The starting design is a 74-residue minibinder against a DUF3126 domain-containing protein from Acetobacteraceae. Its second strand pairs with a target strand, its second helix lies across the target's sheet, and its arginines reach toward acidic side chains. All structures here come from modelling, and their effects on binding are computed, not measured.

Target sequence: MADISAAEAPRLQKALRRLLGSPELTVQLPPRKGMSVEIAVAGEVVGTVYRDEDEGEVSYAINMTVLEEDLPPA

Starting design: PRPRMPPEVRREARRIARRLGADAVIFVSRREELLRDVIRRRLARRRGLPPDAPIPPSEFNVIPIIHIIIMLPP

A model of the two together, with the target as the first chain:
């Protein structure tokens, strides 16, 4: 039921940095309860993450994308 | 409540990960609803608009969304 906690966020951040090879990735807790936890790379928010618990098993669902407007010129 | 990855998708991801001995499942889709607020805010920033500016989803030109479901051990 609970969202990602302040204690969980650094652990998740470290795991994602390793999994994705992205040392500048940050997990950013929302300013208000009920808003999404966000993932940023070098200060640019690129996605969201939420915590789920099904039958006592914890998992994290991450959604991210790149906008066509952010692509470098051809 | 915030949009979340459906429970049946999460259950299937856990099943696949266990079968393969993997810690995570990565897949792509066009489920923009999971990232709508992030996409809108990034577009607003790129266009020099306030962060709460309305941008219709028909203007989203995104590369398919990457979804990562991670089962981290305790």
């Amino acid at each position: 039921m609970a969202d990602i906690s302040a204690a969980e966020a650094p652990r998740l951040q470290k795991a994602l940095r390793r999994l994705l090879g992205s040392p500048e990735l940050t997990v950013q807790l929302p300013p208000r309860k009920g808003m999404s936890v966000e993932i940023a790379v070098a200060g640019e928010v690129v996605g969201t993450v939420y915590r789920d618990e099904d039958e006592g098993e914890v998992s994290y669902a991450i959604n991210m994308t790149v906008l066509e407007e952010d692509l470098p010129p051809a | 409540p915030r949009p979340r990855m459906p429970p049946e998708v999460r259950r299937e991801a856990r099943r696949i990960a266990r079968r393969l001995g993997a810690d995570a499942v990565i897949f792509v889709s066009r489920r923009e609803e999971l990232l709508r607020d992030v996409i809108r805010r990034r577009l607003a920033r790129r266009r020099g608009l306030p962060p709460d500016a309305p941008i219709p989803p028909s203007e989203f030109n995104v590369i398919p969304i990457i979804h990562i479901i991670i089962m981290l051990p305790p």

Each mutant is compared with its parent, the best design up to that point.

## Mutant 1

The binder gets proline in place of Arg2 and asparagine in place of Leu35. Arg2, in the opening loop, pairs with target Asp3 and touches Gly34 through Ser36; Leu35, in the second helix, rests on target Gly47, Thr48 and Asn63 through Thr65. Is binding diminished?

Prediction: Yes, it is diminished. No reliable pose emerges. Lost packing may be responsible, but neither swap can be singled out.

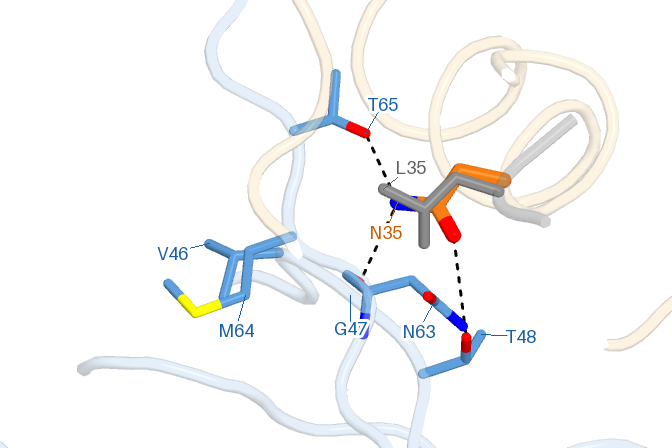
Asparagine (orange) in place of binder Leu35 (gray), with target residues including Gly47, Thr48 and Asn63 (blue). Each close-up shows one of several predicted models, with close polar atoms joined by dashes; some don't hold up in repeat predictions, and the text doesn't count them.

## Mutant 2

Binder Ile66, in the second strand, meets target Met64 through packing and a backbone hydrogen bond. Does arginine in place of Ile66 compromise recognition?

Prediction: Yes, recognition is compromised. The binder's placement becomes uncertain, perhaps because a charge suits the nonpolar methionine poorly.

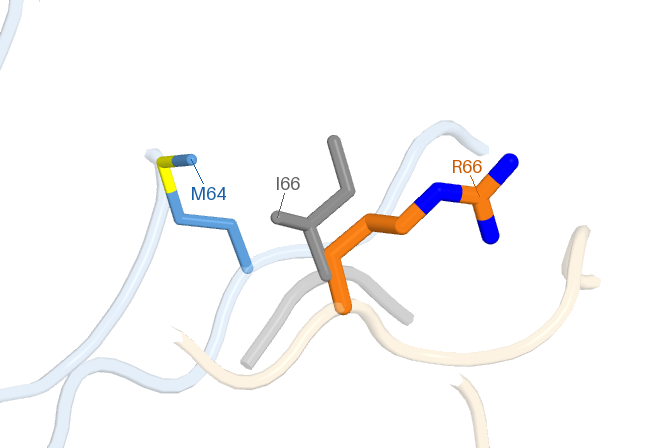
Arginine in place of binder Ile66, beside target Met64.

## Mutant 3

Binder Arg42, in the second helix, forms salt bridges with target Glu44 and Asp70, bonds to the Thr65 backbone and leans on Leu67. Can you tell whether valine in place of Arg42 compromises binding?

Prediction: Yes, severely. No convincing complex forms. Short, uncharged valine presumably cannot replace those polar links.

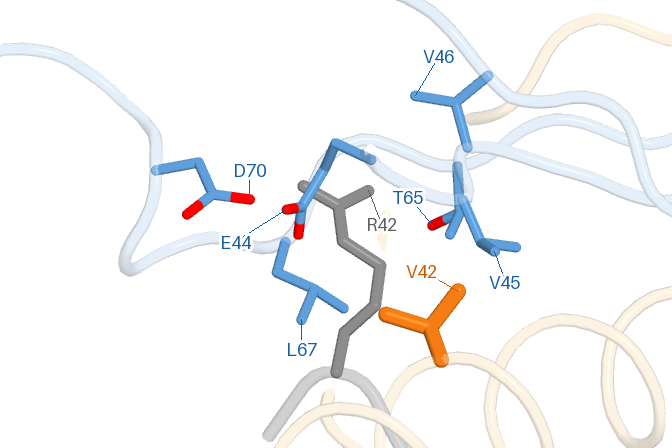
Valine in place of binder Arg42, with target Glu44, Thr65, Leu67 and Asp70.

## Mutant 4

Binder Ile70, in the second strand, touches target Leu19 and Ile62 and pairs backbones with Tyr60. Does valine in place of Ile70 make a better or a worse binder?

Prediction: Neither; it stays comparable, and the parent is retained. The backbone bond survives without the packing, suggesting that isoleucine's extra methyl adds little.

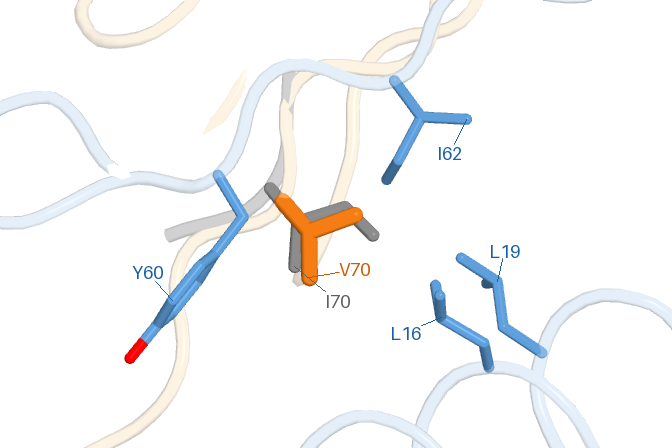
Valine in place of binder Ile70, with target Leu19, Tyr60 and Ile62.

## Mutant 5

Binder Leu35 spans two target strands, around Gly47 and Met64. Is binding diminished with glycine in place of Leu35?

Prediction: Yes, greatly. The binder finds no dependable position. Glycine removes the packing side chain and may also loosen the helix.

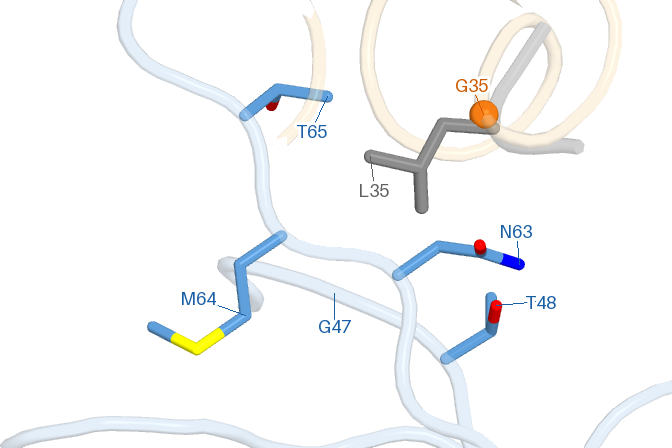
Glycine in place of binder Leu35, with target Gly47, Thr48 and Met64.

## Mutant 6

Binder Arg42 links target Glu44 and Asp70 while lying against Leu67. Does tryptophan in place of Arg42 compromise recognition?

Prediction: Yes, recognition is badly compromised. The pose is unresolved. Since valine also fails, the site probably needs arginine's charge and reach.

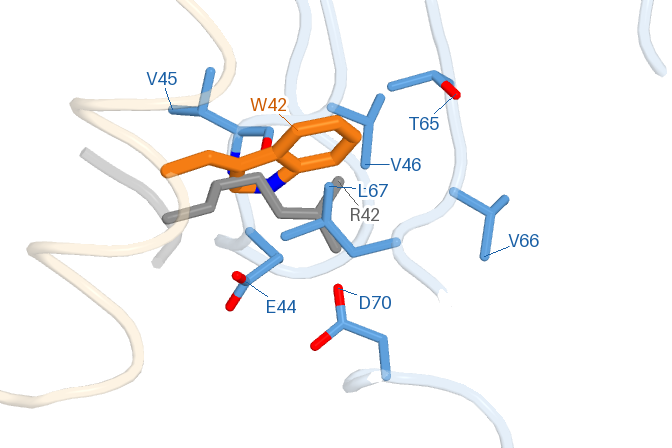
Tryptophan in place of binder Arg42, overlaid on the parent's pose near target Glu44, Leu67 and Asp70.

## Mutant 7

Binder Ile63, in the loop before the second strand, bonds through its backbone to target Thr65 and Val66 and touches Val66 and Leu71. Would you say valine in place of Ile63 compromises binding?

Prediction: It doesn't; it strengthens it greatly, and this mutant becomes the parent. Valine keeps all but the Leu71 contact, while binder Ile39 and Arg47 release target Leu67 and Glu69, respectively. A smaller residue may fit more easily, but these losses do not explain the gain.

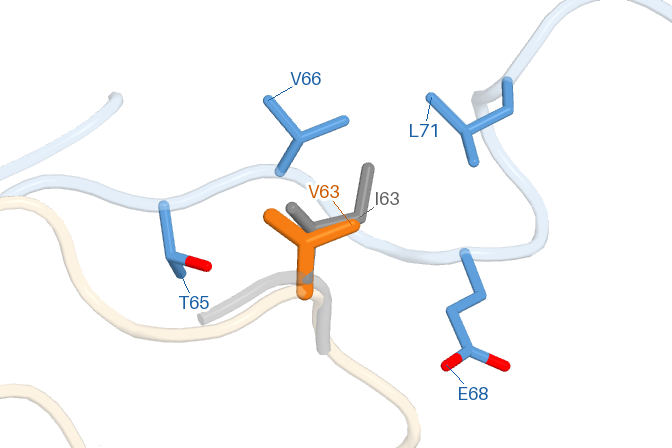
Valine in place of binder Ile63, with target Thr65, Val66 and Leu71.

## Mutant 8

Binder Arg41, in the second helix, forms a salt bridge with target Glu38. Is the binder better or worse with lysine in place of Arg41?

Prediction: Much worse. Lysine keeps the bridge, though packing shifts elsewhere, with binder Val62 leaving target Leu67. The contacts offer no clear reason for so large a drop.

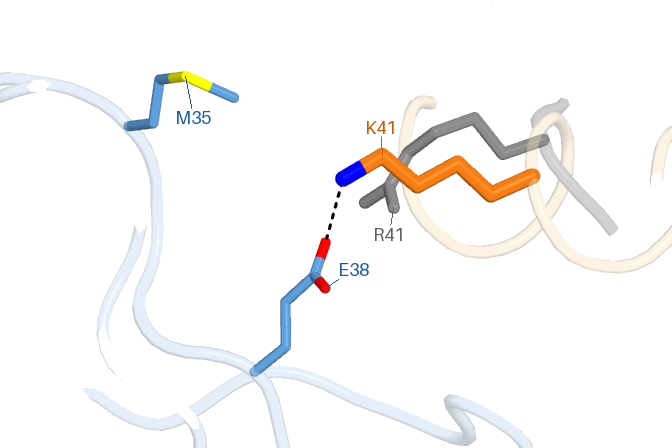
Lysine in place of binder Arg41, with target Met35 and Glu38.

## Mutant 9

Binder Val63 sits against target Val66 and makes backbone bonds to it and Thr65. Is binding diminished with asparagine in place of Val63?

Prediction: No, it is about the same, and valine stays. Asparagine loses the packing but hydrogen-bonds to both partners, suggesting that a nonpolar contact is dispensable here.

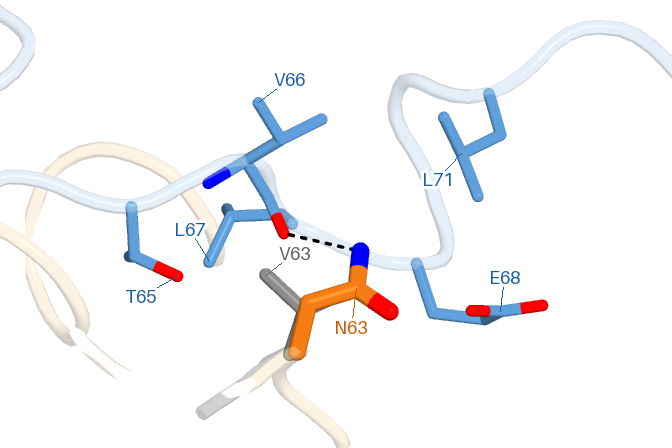
Asparagine in place of binder Val63, with target Thr65 and Val66.

## Mutant 10

Binder Arg18, in the first helix, pairs with target Glu57. Does glutamine in place of Arg18 compromise recognition?

Prediction: Yes, recognition suffers. Glutamine only grazes Glu57, and binder Arg4 and Arg10 lose bridges to target Asp52 and Asp54, respectively. Weaker attraction to this acidic patch is the likely cause.

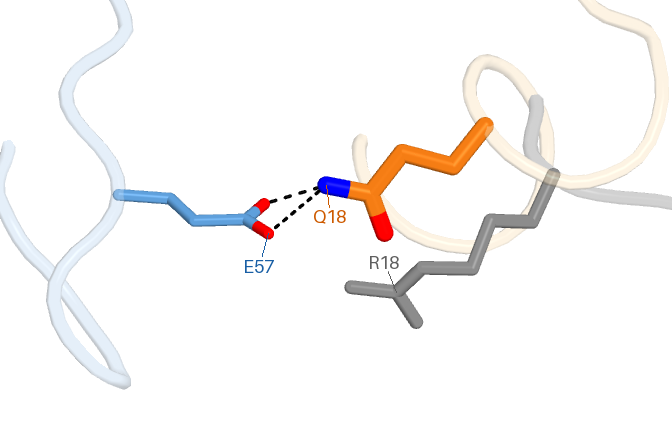
Glutamine in place of binder Arg18, with target Glu57.

## Mutant 11

Binder Ile68, in the second strand, nestles against target Leu20 and Ile62, pairing backbones with the latter. Can you tell whether valine in place of Ile68 compromises binding?

Prediction: Yes, severely. Valine holds Ile62 but no longer reaches Leu20, so contact with that target helix appears important.

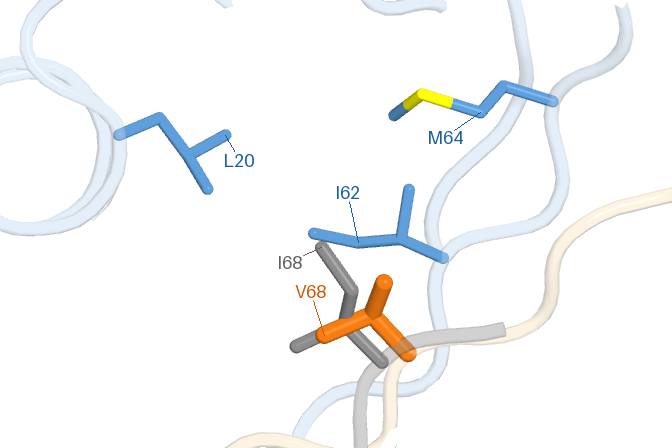
Valine in place of binder Ile68, with target Leu20 and Ile62.

## Mutant 12

Binder Leu35 covers the target's sheet at Gly47, Thr48 and Asn63 through Thr65. Does phenylalanine in place of Leu35 make a better or a worse binder?

Prediction: A far worse binder. It cannot be placed reliably. The ring is probably too bulky, which, alongside the glycine result, suggests a leucine-sized site.

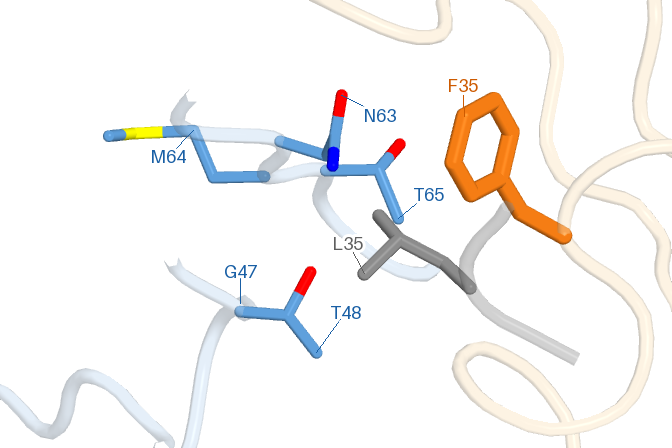
Phenylalanine in place of binder Leu35, overlaid on the parent's pose near target Gly47, Thr48 and Asn63.

## Mutant 13

In the current parent, binder Ile70 touches target Leu16 and Ile62 and bonds to the Tyr60 backbone. Is binding diminished with leucine in place of Ile70?

Prediction: No; it is enhanced, and the swap is carried forward. Leucine keeps the Tyr60 and Ile62 contacts but leaves Leu16, while binder Ile68 gains target Leu19 and binder Leu72 gains target Leu12. The different branching may settle the strand against the target's helix.

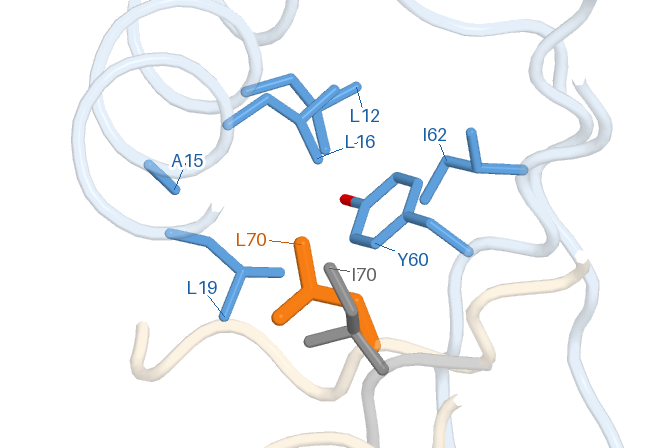
Leucine in place of binder Ile70, with target Leu12, Leu16, Leu19, Tyr60 and Ile62.

## Mutant 14

Binder Pro3, in the opening loop, just brushes target Tyr50. Does alanine in place of Pro3 compromise recognition?

Prediction: No, recognition is essentially unaffected, and the parent stands. Alanine is equally peripheral. Binder Arg2 loses hydrogen bonds to target Gly34 and Met35, apparently at little cost.

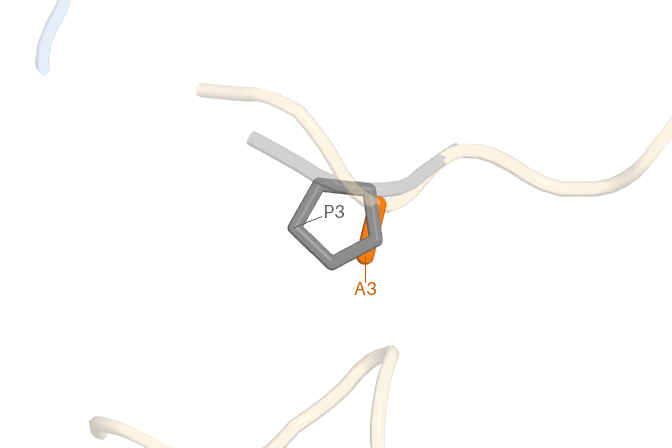
Alanine in place of binder Pro3, with no target residue near enough to draw.

## Mutant 15

The binder gets proline in place of Arg2 and isoleucine in place of Arg10. Arg2 touches target Gly34 through Ser36 and Tyr50; Arg10, in the first helix, bridges target Asp52 and Asp54. Would you say these swaps compromise binding?

Prediction: They don't; they strengthen it, and both enter the parent. Pro2 lies against the same target loop, and Ile10 against Tyr50 and Asp52. Binder Arg11 and Arg14 gain bridges to Asp54 and Asp52, respectively, and binder Met5 bonds to Tyr50. Neighbours may take over the charge pairing while isoleucine adds packing, but neither swap can be credited alone.

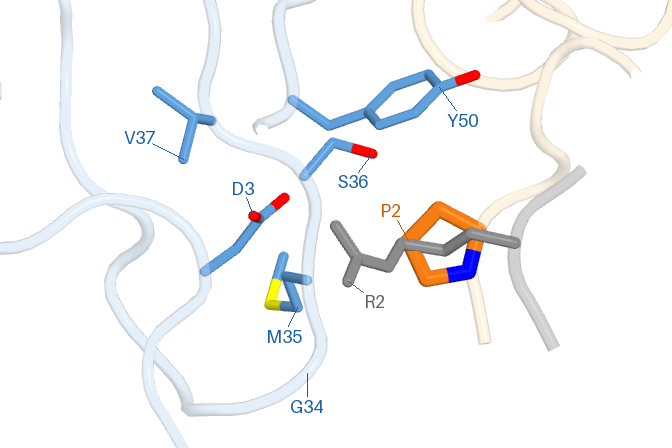
Proline in place of binder Arg2, with target Gly34, Met35, Ser36 and Tyr50.

## Mutant 16

Binder Arg46, in the second helix, pairs with target Glu44 and Asp70. Is the binder better or worse with histidine in place of Arg46?

Prediction: Neither; it stays comparable, and arginine remains. Histidine touches target Glu69 and hydrogen-bonds to Asp70, which may offset the lost bridges.

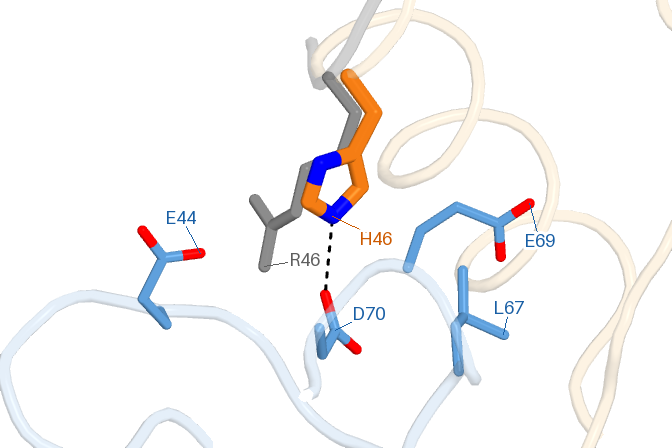
Histidine in place of binder Arg46, with target Glu44, Glu69 and Asp70.

## Mutant 17

The binder gets serine in place of Val38 and arginine in place of His67. Val38, in the second helix, contacts target Val45; His67, in the second strand, hydrogen-bonds to target Asn63. Is binding diminished?

Prediction: Yes, sharply. No trustworthy pose remains. Lost nonpolar contact, crowding by arginine or both could be responsible.

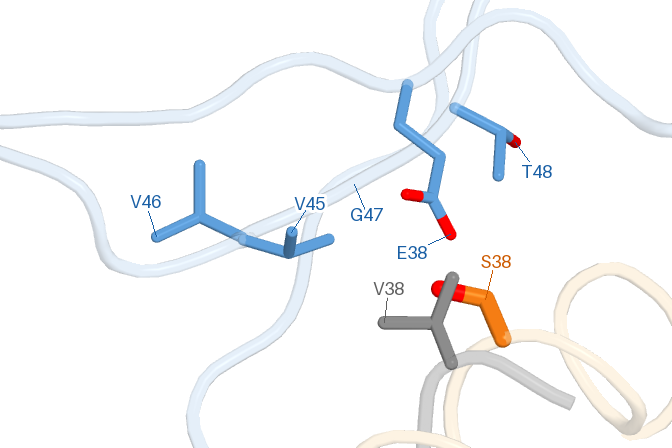
Serine in place of binder Val38, with target Val45, Val46 and Gly47.

## Mutant 18

Binder Arg4, in the opening loop, lies against target Tyr50. Does glutamate in place of Arg4 compromise recognition?

Prediction: Yes, recognition is compromised. Glutamate still touches Tyr50, so the cost may come from bringing negative charge toward an acidic surface.

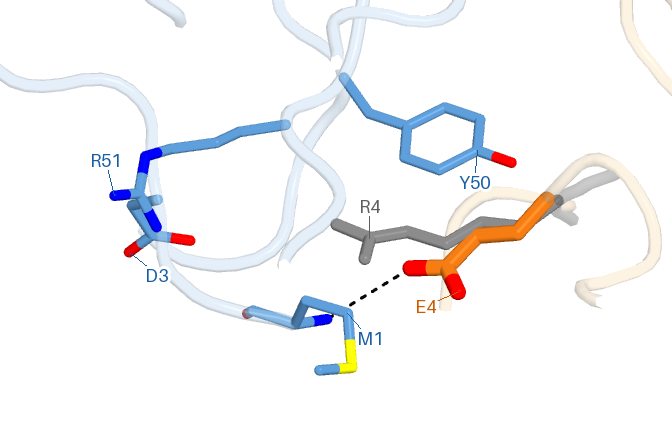
Glutamate in place of binder Arg4, with target Asp3, Tyr50 and Arg51.

## The final design

Mutant 15 is the best overall, with predicted binding far better than the start's. It carries proline in place of Arg2, isoleucine in place of Arg10, valine in place of Ile63 and leucine in place of Ile70.

Final sequence: PPPRMPPEVIREARRIARRLGADAVIFVSRREELLRDVIRRRLARRRGLPPDAPIPPSEFNVVPIIHIILMLPP

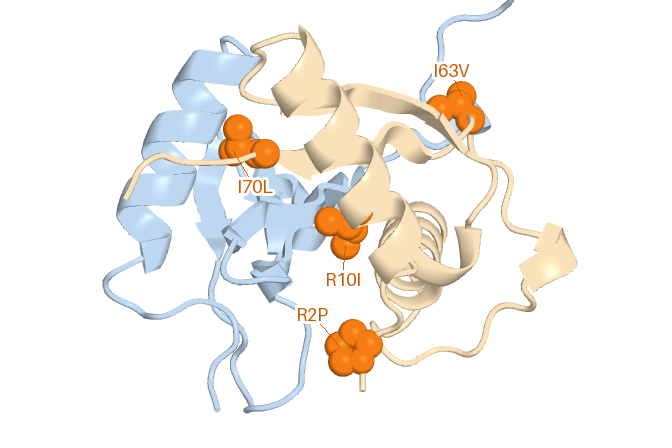
The final complex, with the target pale blue, the binder pale orange and side chains that differ from the start as orange spheres.

## What this target wants

The predictions favor a binder strand and adjoining loop paired along target Tyr60 through Val66. On the binder, they prefer isoleucine at 68, long enough to reach target Leu20, leucine at 70, and valine or asparagine over isoleucine at 63. The second helix appears to depend on leucine's size at 35 and on arginine at 41 and 42, where even lysine at 41 falls short.

Arginine is also favored at binder positions 4 and 18, although positive charge is not needed everywhere: position 46 tolerates histidine, and Pro2 with Ile10 is preferred to the original arginines. The predictions argue against glycine or phenylalanine at 35, nonpolar residues at 42, arginine at 66, a shorter side chain at 68, an acid at 4, and Ser38 combined with Arg67.